Biochemist: What are the two sequences?

Structural biologist: The target is a nuclear transport factor 2 family protein from Limnobacter, possibly one domain of it: MNNPNTAQDAGIRCEQLKAYFESLSRESVLNLGDFYASNVWFKDPFNEVNTLNEVRDIFLKMFDQVGEPRFVIGDMINQGDQLFMTWDFLFSIKGINKGKSMTCRGSSHLKFDANDKVVYHRDYWDTSEELYEKIPLVGGFMRWLKSRAA

The starting design is a 64-residue minibinder: SDEDEKELLSMTDELVDLEEDPDASDEAIKEKADEIIDFVKNMNDMKYVFIFMAYFEEKYEENQ

This is the structural model for those sequences.
Amino acid sequence: MNNPNTAQDAGIRCEQLKAYFESLSRESVLNLGDFYASNVWFKDPFNEVNTLNEVRDIFLKMFDQVGEPRFVIGDMINQGDQLFMTWDFLFSIKGINKGKSMTCRGSSHLKFDANDKVVYHRDYWDTSEELYEKIPLVGGFMRWLKSRAA
Amino acid sequence: SDEDEKELLSMTDELVDLEEDPDASDEAIKEKADEIIDFVKNMNDMKYVFIFMAYFEEKYEENQ
């Protein structure tokens, strides 16, 4: 059972995390320990790690791999020591698509320890589903439209 | 690697060519899409997903 002010404290924690992730930069990744436990378990489709240093390295690699990476947090659903949030990840690739910003959608399940530090972080992002959504329906539909518009 | 990125871009070009071919079947398009998906999954690195998404959109917009 959380203390009587835990709901308000959880709300503040959520807003602080949202602000941190929405303003994330190569520099602010160095402050990840303000929000994450040193022994955090982190998993995404390509990584599974058990230390804060490894999580920091994953986020730094992201800044090396894409241009102007930015998160936009959507829904935040919290209960007790858990948070589920949806997000859009905005990015660009130098030299491709004129550097236009692209969007990848996902969600995160976070659990907090007794010190309000993230000790569990799992990103849900179905690589196959995202790629298939871009390819099959658009292609067939666009061919049909082009044949009708001529 | 740079070679792997080039291969991904080449596979994407082939997919776009199939989508623009009025004689191409939906099955041929799906087979090429499956090849790209398998390639990206085998690389096990998020950057290939991002590269594909950006390059495919560039090609799609060029054909609009």

All structures and outcomes here are computed predictions, with no experimental check.

Biochemist: What is the site like?

Structural biologist: The binder's third helix lies against a hydrophobic patch including target F46, F89, F91, I93 and W125. Its second helix meets target S128, L131 and Y132, and its first reaches target I135. Charged pairs flank these contacts.

Biochemist: What happens with D34->E in the second helix and M53->H in the third?

Structural biologist: The modelled interface deteriorates, and the variant has no reliable pose. Originally, binder D34 hydrogen-bonds to target Y132, and binder M53 rests against target F91 and C104. A longer acid might misplace that bond, and polar histidine may suit the greasy patch poorly, but either swap could be responsible.

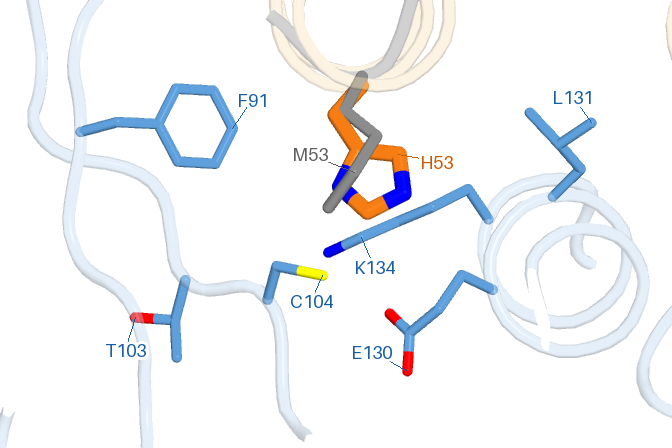
M53->H near target F91 and C104, with the old side chain gray, the new one orange and target residues blue. Here and below, any dashes link polar atoms that lie close in one sampled model; the description keeps to bonds found in a majority of the models.

Biochemist: And D34->I with E58->S, in the third helix?

Structural biologist: Predicted affinity decreases sharply, again without a trustworthy pose. Isoleucine cannot hydrogen-bond to target Y132, and serine is probably too short to reach the backbone of target N97 as binder E58 does. Losing both polar anchors may explain it.

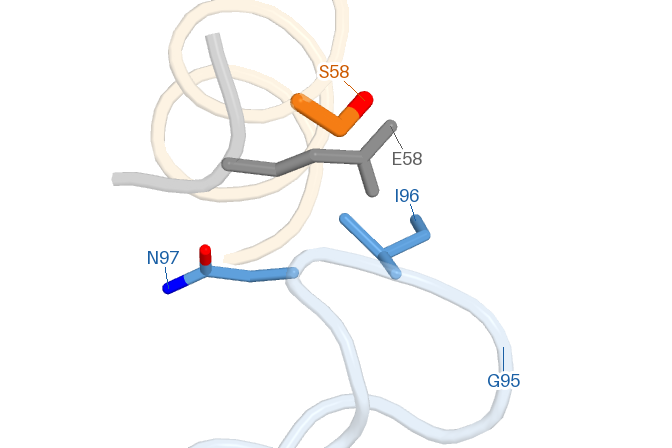
E58->S beside target G95, I96 and N97.

Biochemist: What about E20->F, in the first helix?

Structural biologist: Computed binding goes up, making this the best design so far. Neither side chain touches the target consistently, so the effect looks indirect. Binder E19 shifts from target G139 to P136, while binder D26 gains packing and a backbone hydrogen bond with target G139.

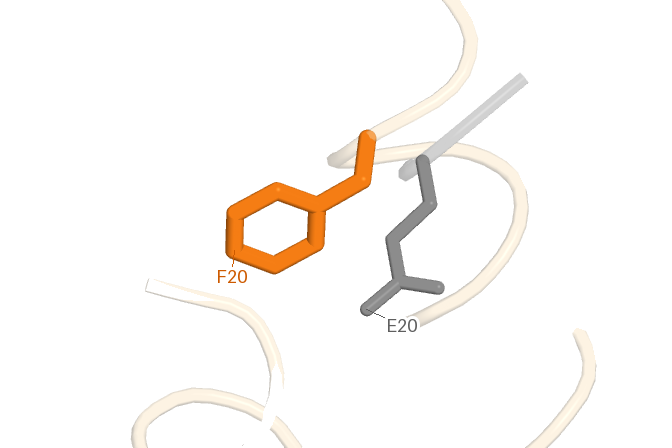
E20->F, with no target residue close enough to be drawn.

Biochemist: Keeping F20, what do I29->M in the second helix and F50->L in the third do?

Structural biologist: Predicted affinity is essentially unchanged, so neither is kept. Binder I29 lies against target L137, whereas methionine only grazes target P136. Leucine retains target F91 but loses the ring's contacts with V66 and F89. Binder D26 loses its links to target G139 and R143, and binder N44 gains target F46. The contacts don't explain why these losses cost so little.

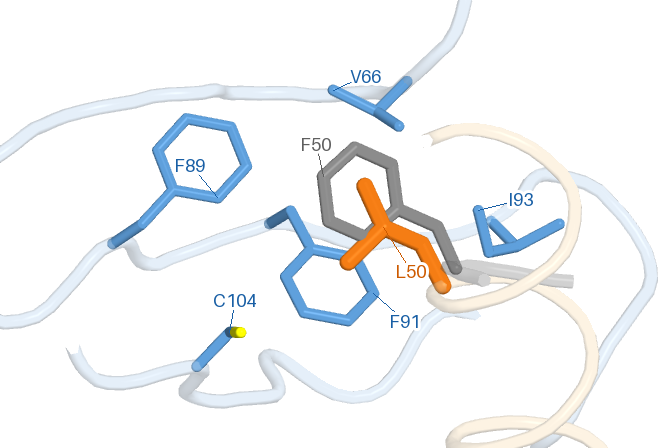
F50->L among target V66, F89 and F91.

Biochemist: How about D26->K in the second helix with A54->Y in the third?

Structural biologist: That pair is predicted to weaken binding greatly. Binder D26 forms a salt bridge with target R143 and hydrogen-bonds to the G139 backbone, while lysine finds no stable partner. Binder A54 fits against target I93 and I96, but tyrosine keeps only I93. Charge repulsion, crowding by the ring, or both could be at work.

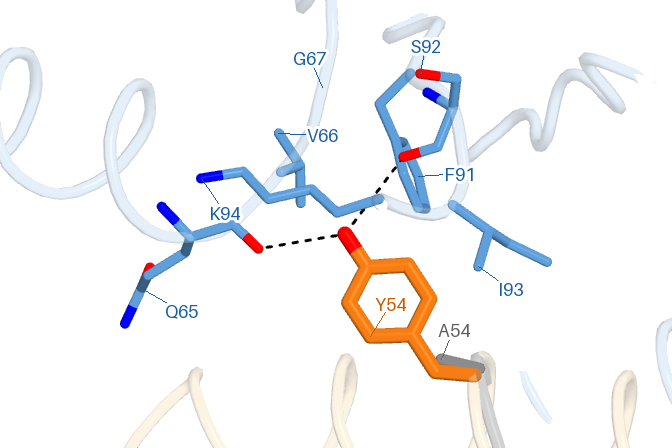
A54->Y near target F91 and I93, with the old binder laid onto the new pose.

Biochemist: What comes of E19->I in the first helix and F52->M in the third?

Structural biologist: The modelled interface improves, and both swaps carry forward. Glutamate touches target P136, whereas isoleucine covers I135 too, plausibly a better match for that nonpolar surface. Methionine keeps target L131 but gives up the phenylalanine's contact with I135. Binder L15 also gains target L131, as binder V40 loses it. The credit can't be divided between the swaps.

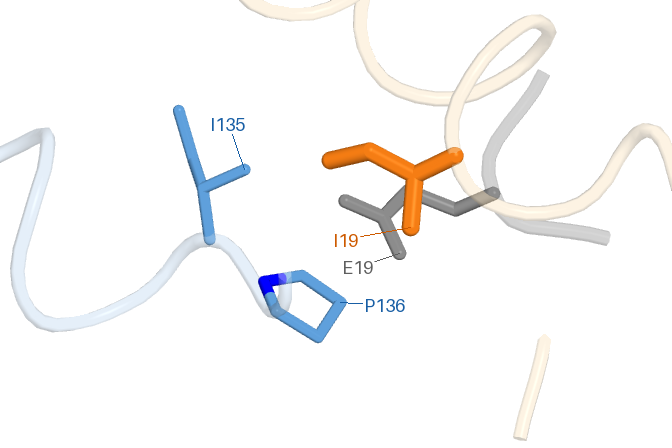
E19->I beside target I135 and P136.

Biochemist: And K30->F, in the second helix?

Structural biologist: Computed binding holds level, so lysine stays. The ring trades the lysine's contact with target L137 for Y132, I135 and F141, but binder F56 loses target I135. The new packing may simply offset the old.

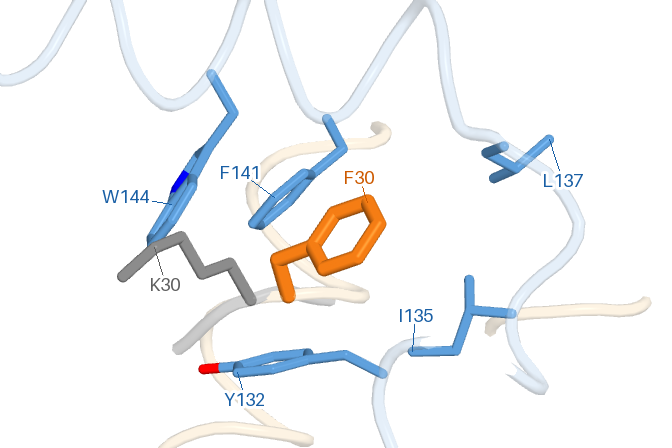
K30->F near target Y132, I135, L137 and F141.

Biochemist: What does Y60->M do, near the end of the third helix?

Structural biologist: It is predicted to be tolerated, without displacing the best design so far. Tyrosine only brushes target P136, and methionine sits more closely against it. This peripheral contact seems to count for little.

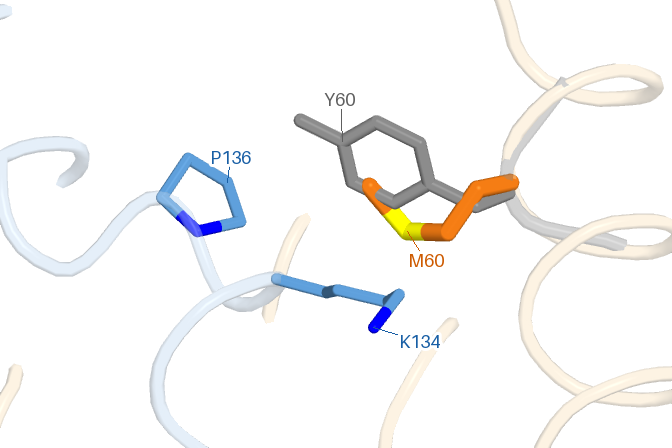
Y60->M beside target K134 and P136.

Biochemist: What about D26->P?

Structural biologist: Predicted affinity hardly moves, and aspartate is retained. In the current model binder D26 just skims target L137, and proline makes no lasting contact. Binder F56 also loses target I135. Proline is often accommodated at the start of a helix, as here, and the acid appears dispensable in this design.

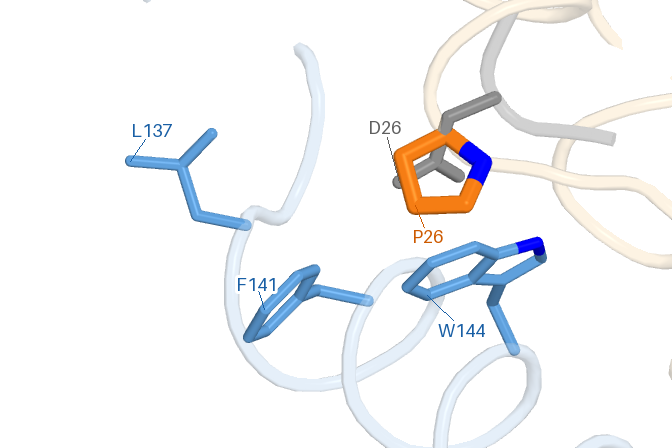
D26->P near target L137, F141 and W144.

Biochemist: How do I37->V in the second helix and E57->D in the third fare?

Structural biologist: Together they are predicted to strengthen binding, giving a new best design so far. Valine retains all of isoleucine's partners, target S128, L131 and Y132. Aspartate keeps the hydrogen bond to target N97 and the contact with M102, and adds a salt bridge to K100. Binder V40 now meets target T127, and the binder A54 backbone bonds to target N97. Shorter side chains may let the helices settle closer, though neither swap is seen alone.

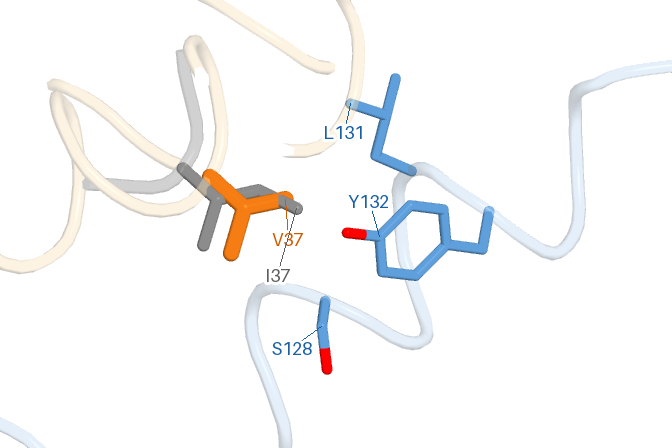
I37->V against target S128, L131 and Y132.

Biochemist: From there, what about I19->F with M52->A?

Structural biologist: Computed binding goes down. Phenylalanine keeps target I135 but loses P136, and alanine scarcely reaches target L131, which methionine covers. Binder L15 and I36 also lose L131, so thinner packing around that target leucine is a plausible cause.

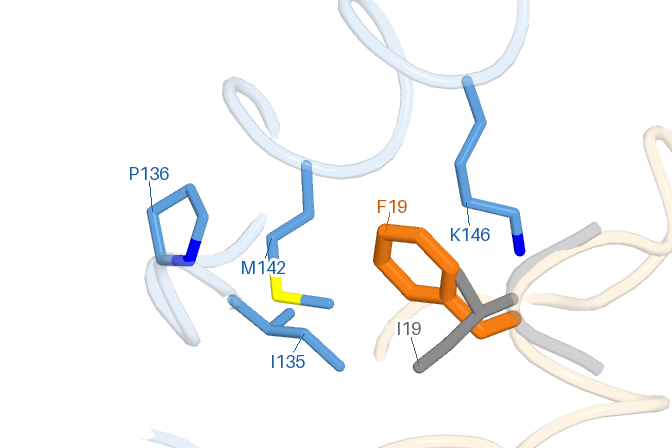
I19->F beside target I135 and P136.

Biochemist: And A33->L in the second helix, with N44->F in the following loop?

Structural biologist: The modelled interface deteriorates badly. Alanine touches target Y132, and leucine adds L131 and I135. However, binder L15 and I36 lose target L131, and binder V37 loses target Y132, as though the added bulk displaces its neighbours. At binder position 44, both side chains merely graze target F46, though that swap may contribute too.

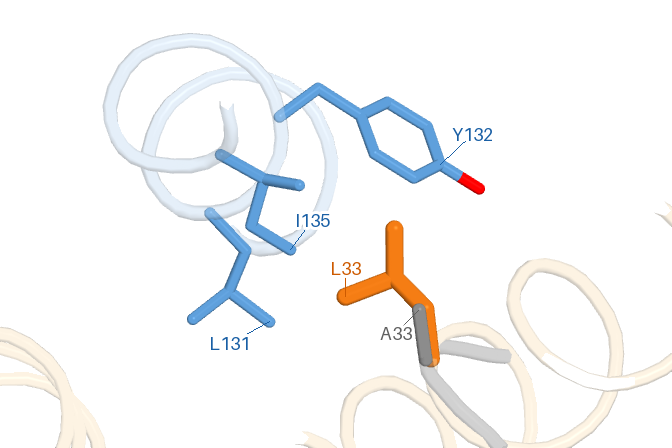
A33->L among target L131, Y132 and I135.

Biochemist: What happens with D45->L in that loop and M46->D at the start of the third helix?

Structural biologist: They are predicted to be highly damaging, leaving no dependable pose. Binder D45 pairs with target K61 and hydrogen-bonds to Q65, neither of which leucine can do. Binder M46 nestles against target F46 and W125, where a charge would probably be costly to bury. Each swap appears to mismatch its surroundings.

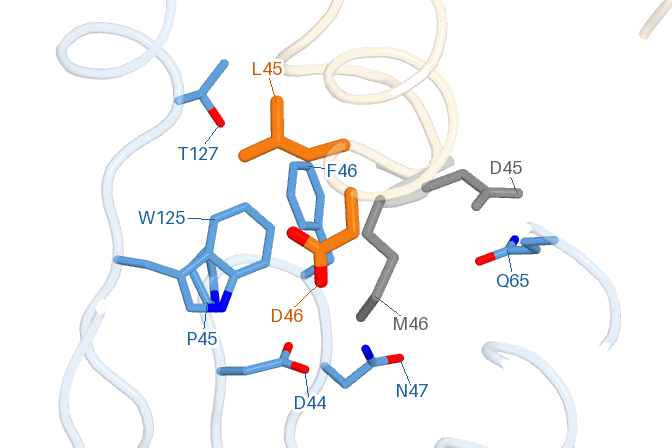
M46->D and D45->L near target F46, Q65 and W125, with the variant laid onto the earlier design's pose.

Biochemist: What about A24->S, in the loop after the first helix, with Y60->F?

Structural biologist: Computed binding stays about the same, and neither is adopted. The backbone hydrogen bond from binder A24 to target R143 disappears with serine. Phenylalanine rests on target P136 just as tyrosine now does, suggesting the hydroxyl matters little.

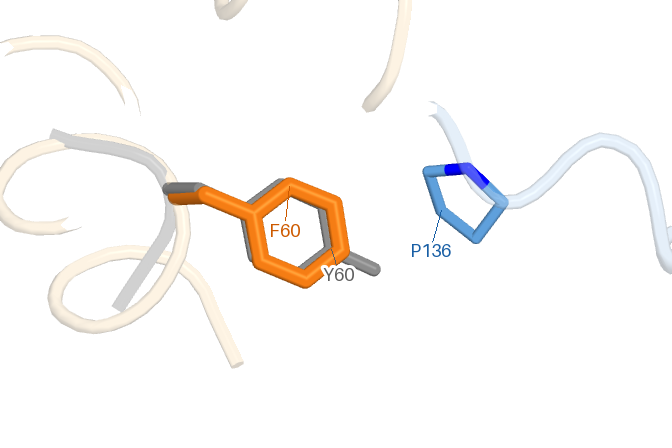
Y60->F beside target P136.

Biochemist: And A33->Y with D34->P?

Structural biologist: Predicted affinity decreases. Tyrosine contacts target L131 in place of alanine's partner Y132, and proline loses the aspartate's hydrogen bond to Y132. Binder L15, I36 and V37 all let go of target L131. Crowding could be responsible, as could proline distorting the middle of the helix.

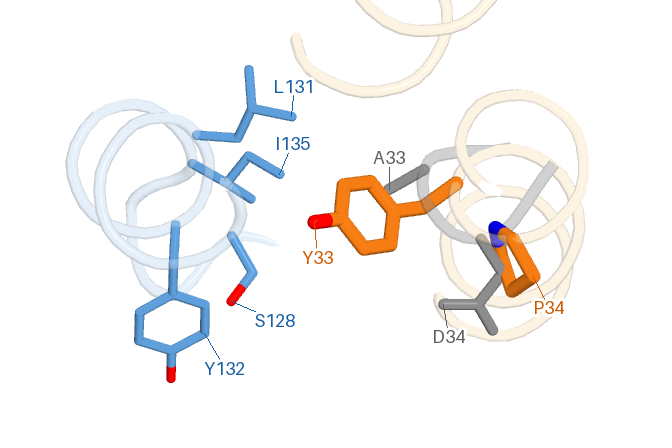
A33->Y and D34->P near target S128, L131, Y132 and I135.

Biochemist: What does V40->Q do, in the second helix?

Structural biologist: It is predicted to weaken binding severely. Valine sits against target T127, while glutamine makes only glancing contact with T127 and F46. Binder L15 and V37 lose target L131, and binder Y60 loses target P136. A longer, polar side chain probably disrupts the compact packing here.

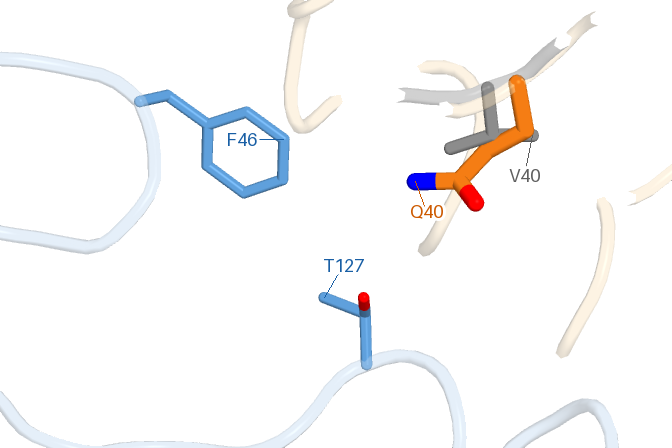
V40->Q near target F46 and T127.

Biochemist: Which design is best overall?

Structural biologist: The one carrying E19->I, E20->F, I37->V, F52->M and E57->D. Its predicted binding is far better than the starting design's, with a confidently modelled interface: SDEDEKELLSMTDELVDLIFDPDASDEAIKEKADEIVDFVKNMNDMKYVFIMMAYFDEKYEENQ

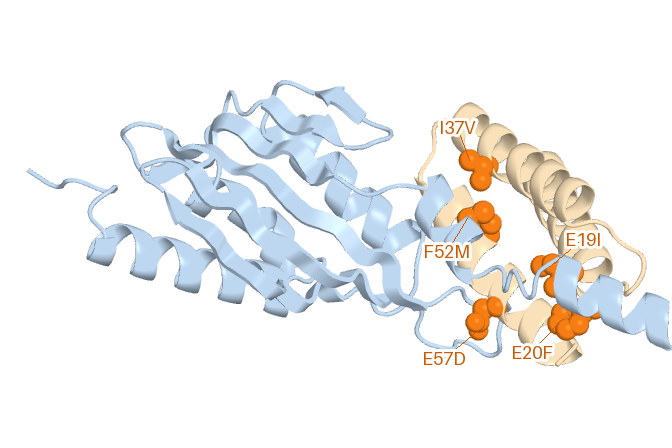
The whole final complex, with the target pale blue, the binder pale orange and side chains that differ from the start as orange spheres.

Biochemist: So what does this target want from a binder?

Structural biologist: The predictions favor a hydrophobic third helix, with binder M46 and V49 on target F46 and W125, and binder F50 and M53 on target F91. They also favor snug nonpolar packing around target T127, L131 and Y132, from binder L15, A33, I36, V37, V40 and M52, with binder I19 covering target I135 and P136. Binder F20 seems to help indirectly.

Around that core, the favored polar partners are binder D34 for target Y132, binder D45 for target K61 and Q65, binder D57 for target N97 and K100, and binder E58 for target N97. Binder positions 30 and 60 accept the hydrophobic alternatives tried, without predicted gain.

The clearest thing to avoid is glutamine at binder position 40. The paired swaps also argue, less directly, against bulk at binder positions 33 and 54, polar residues at 46 and 53, and replacing the aspartates at 34 and 45.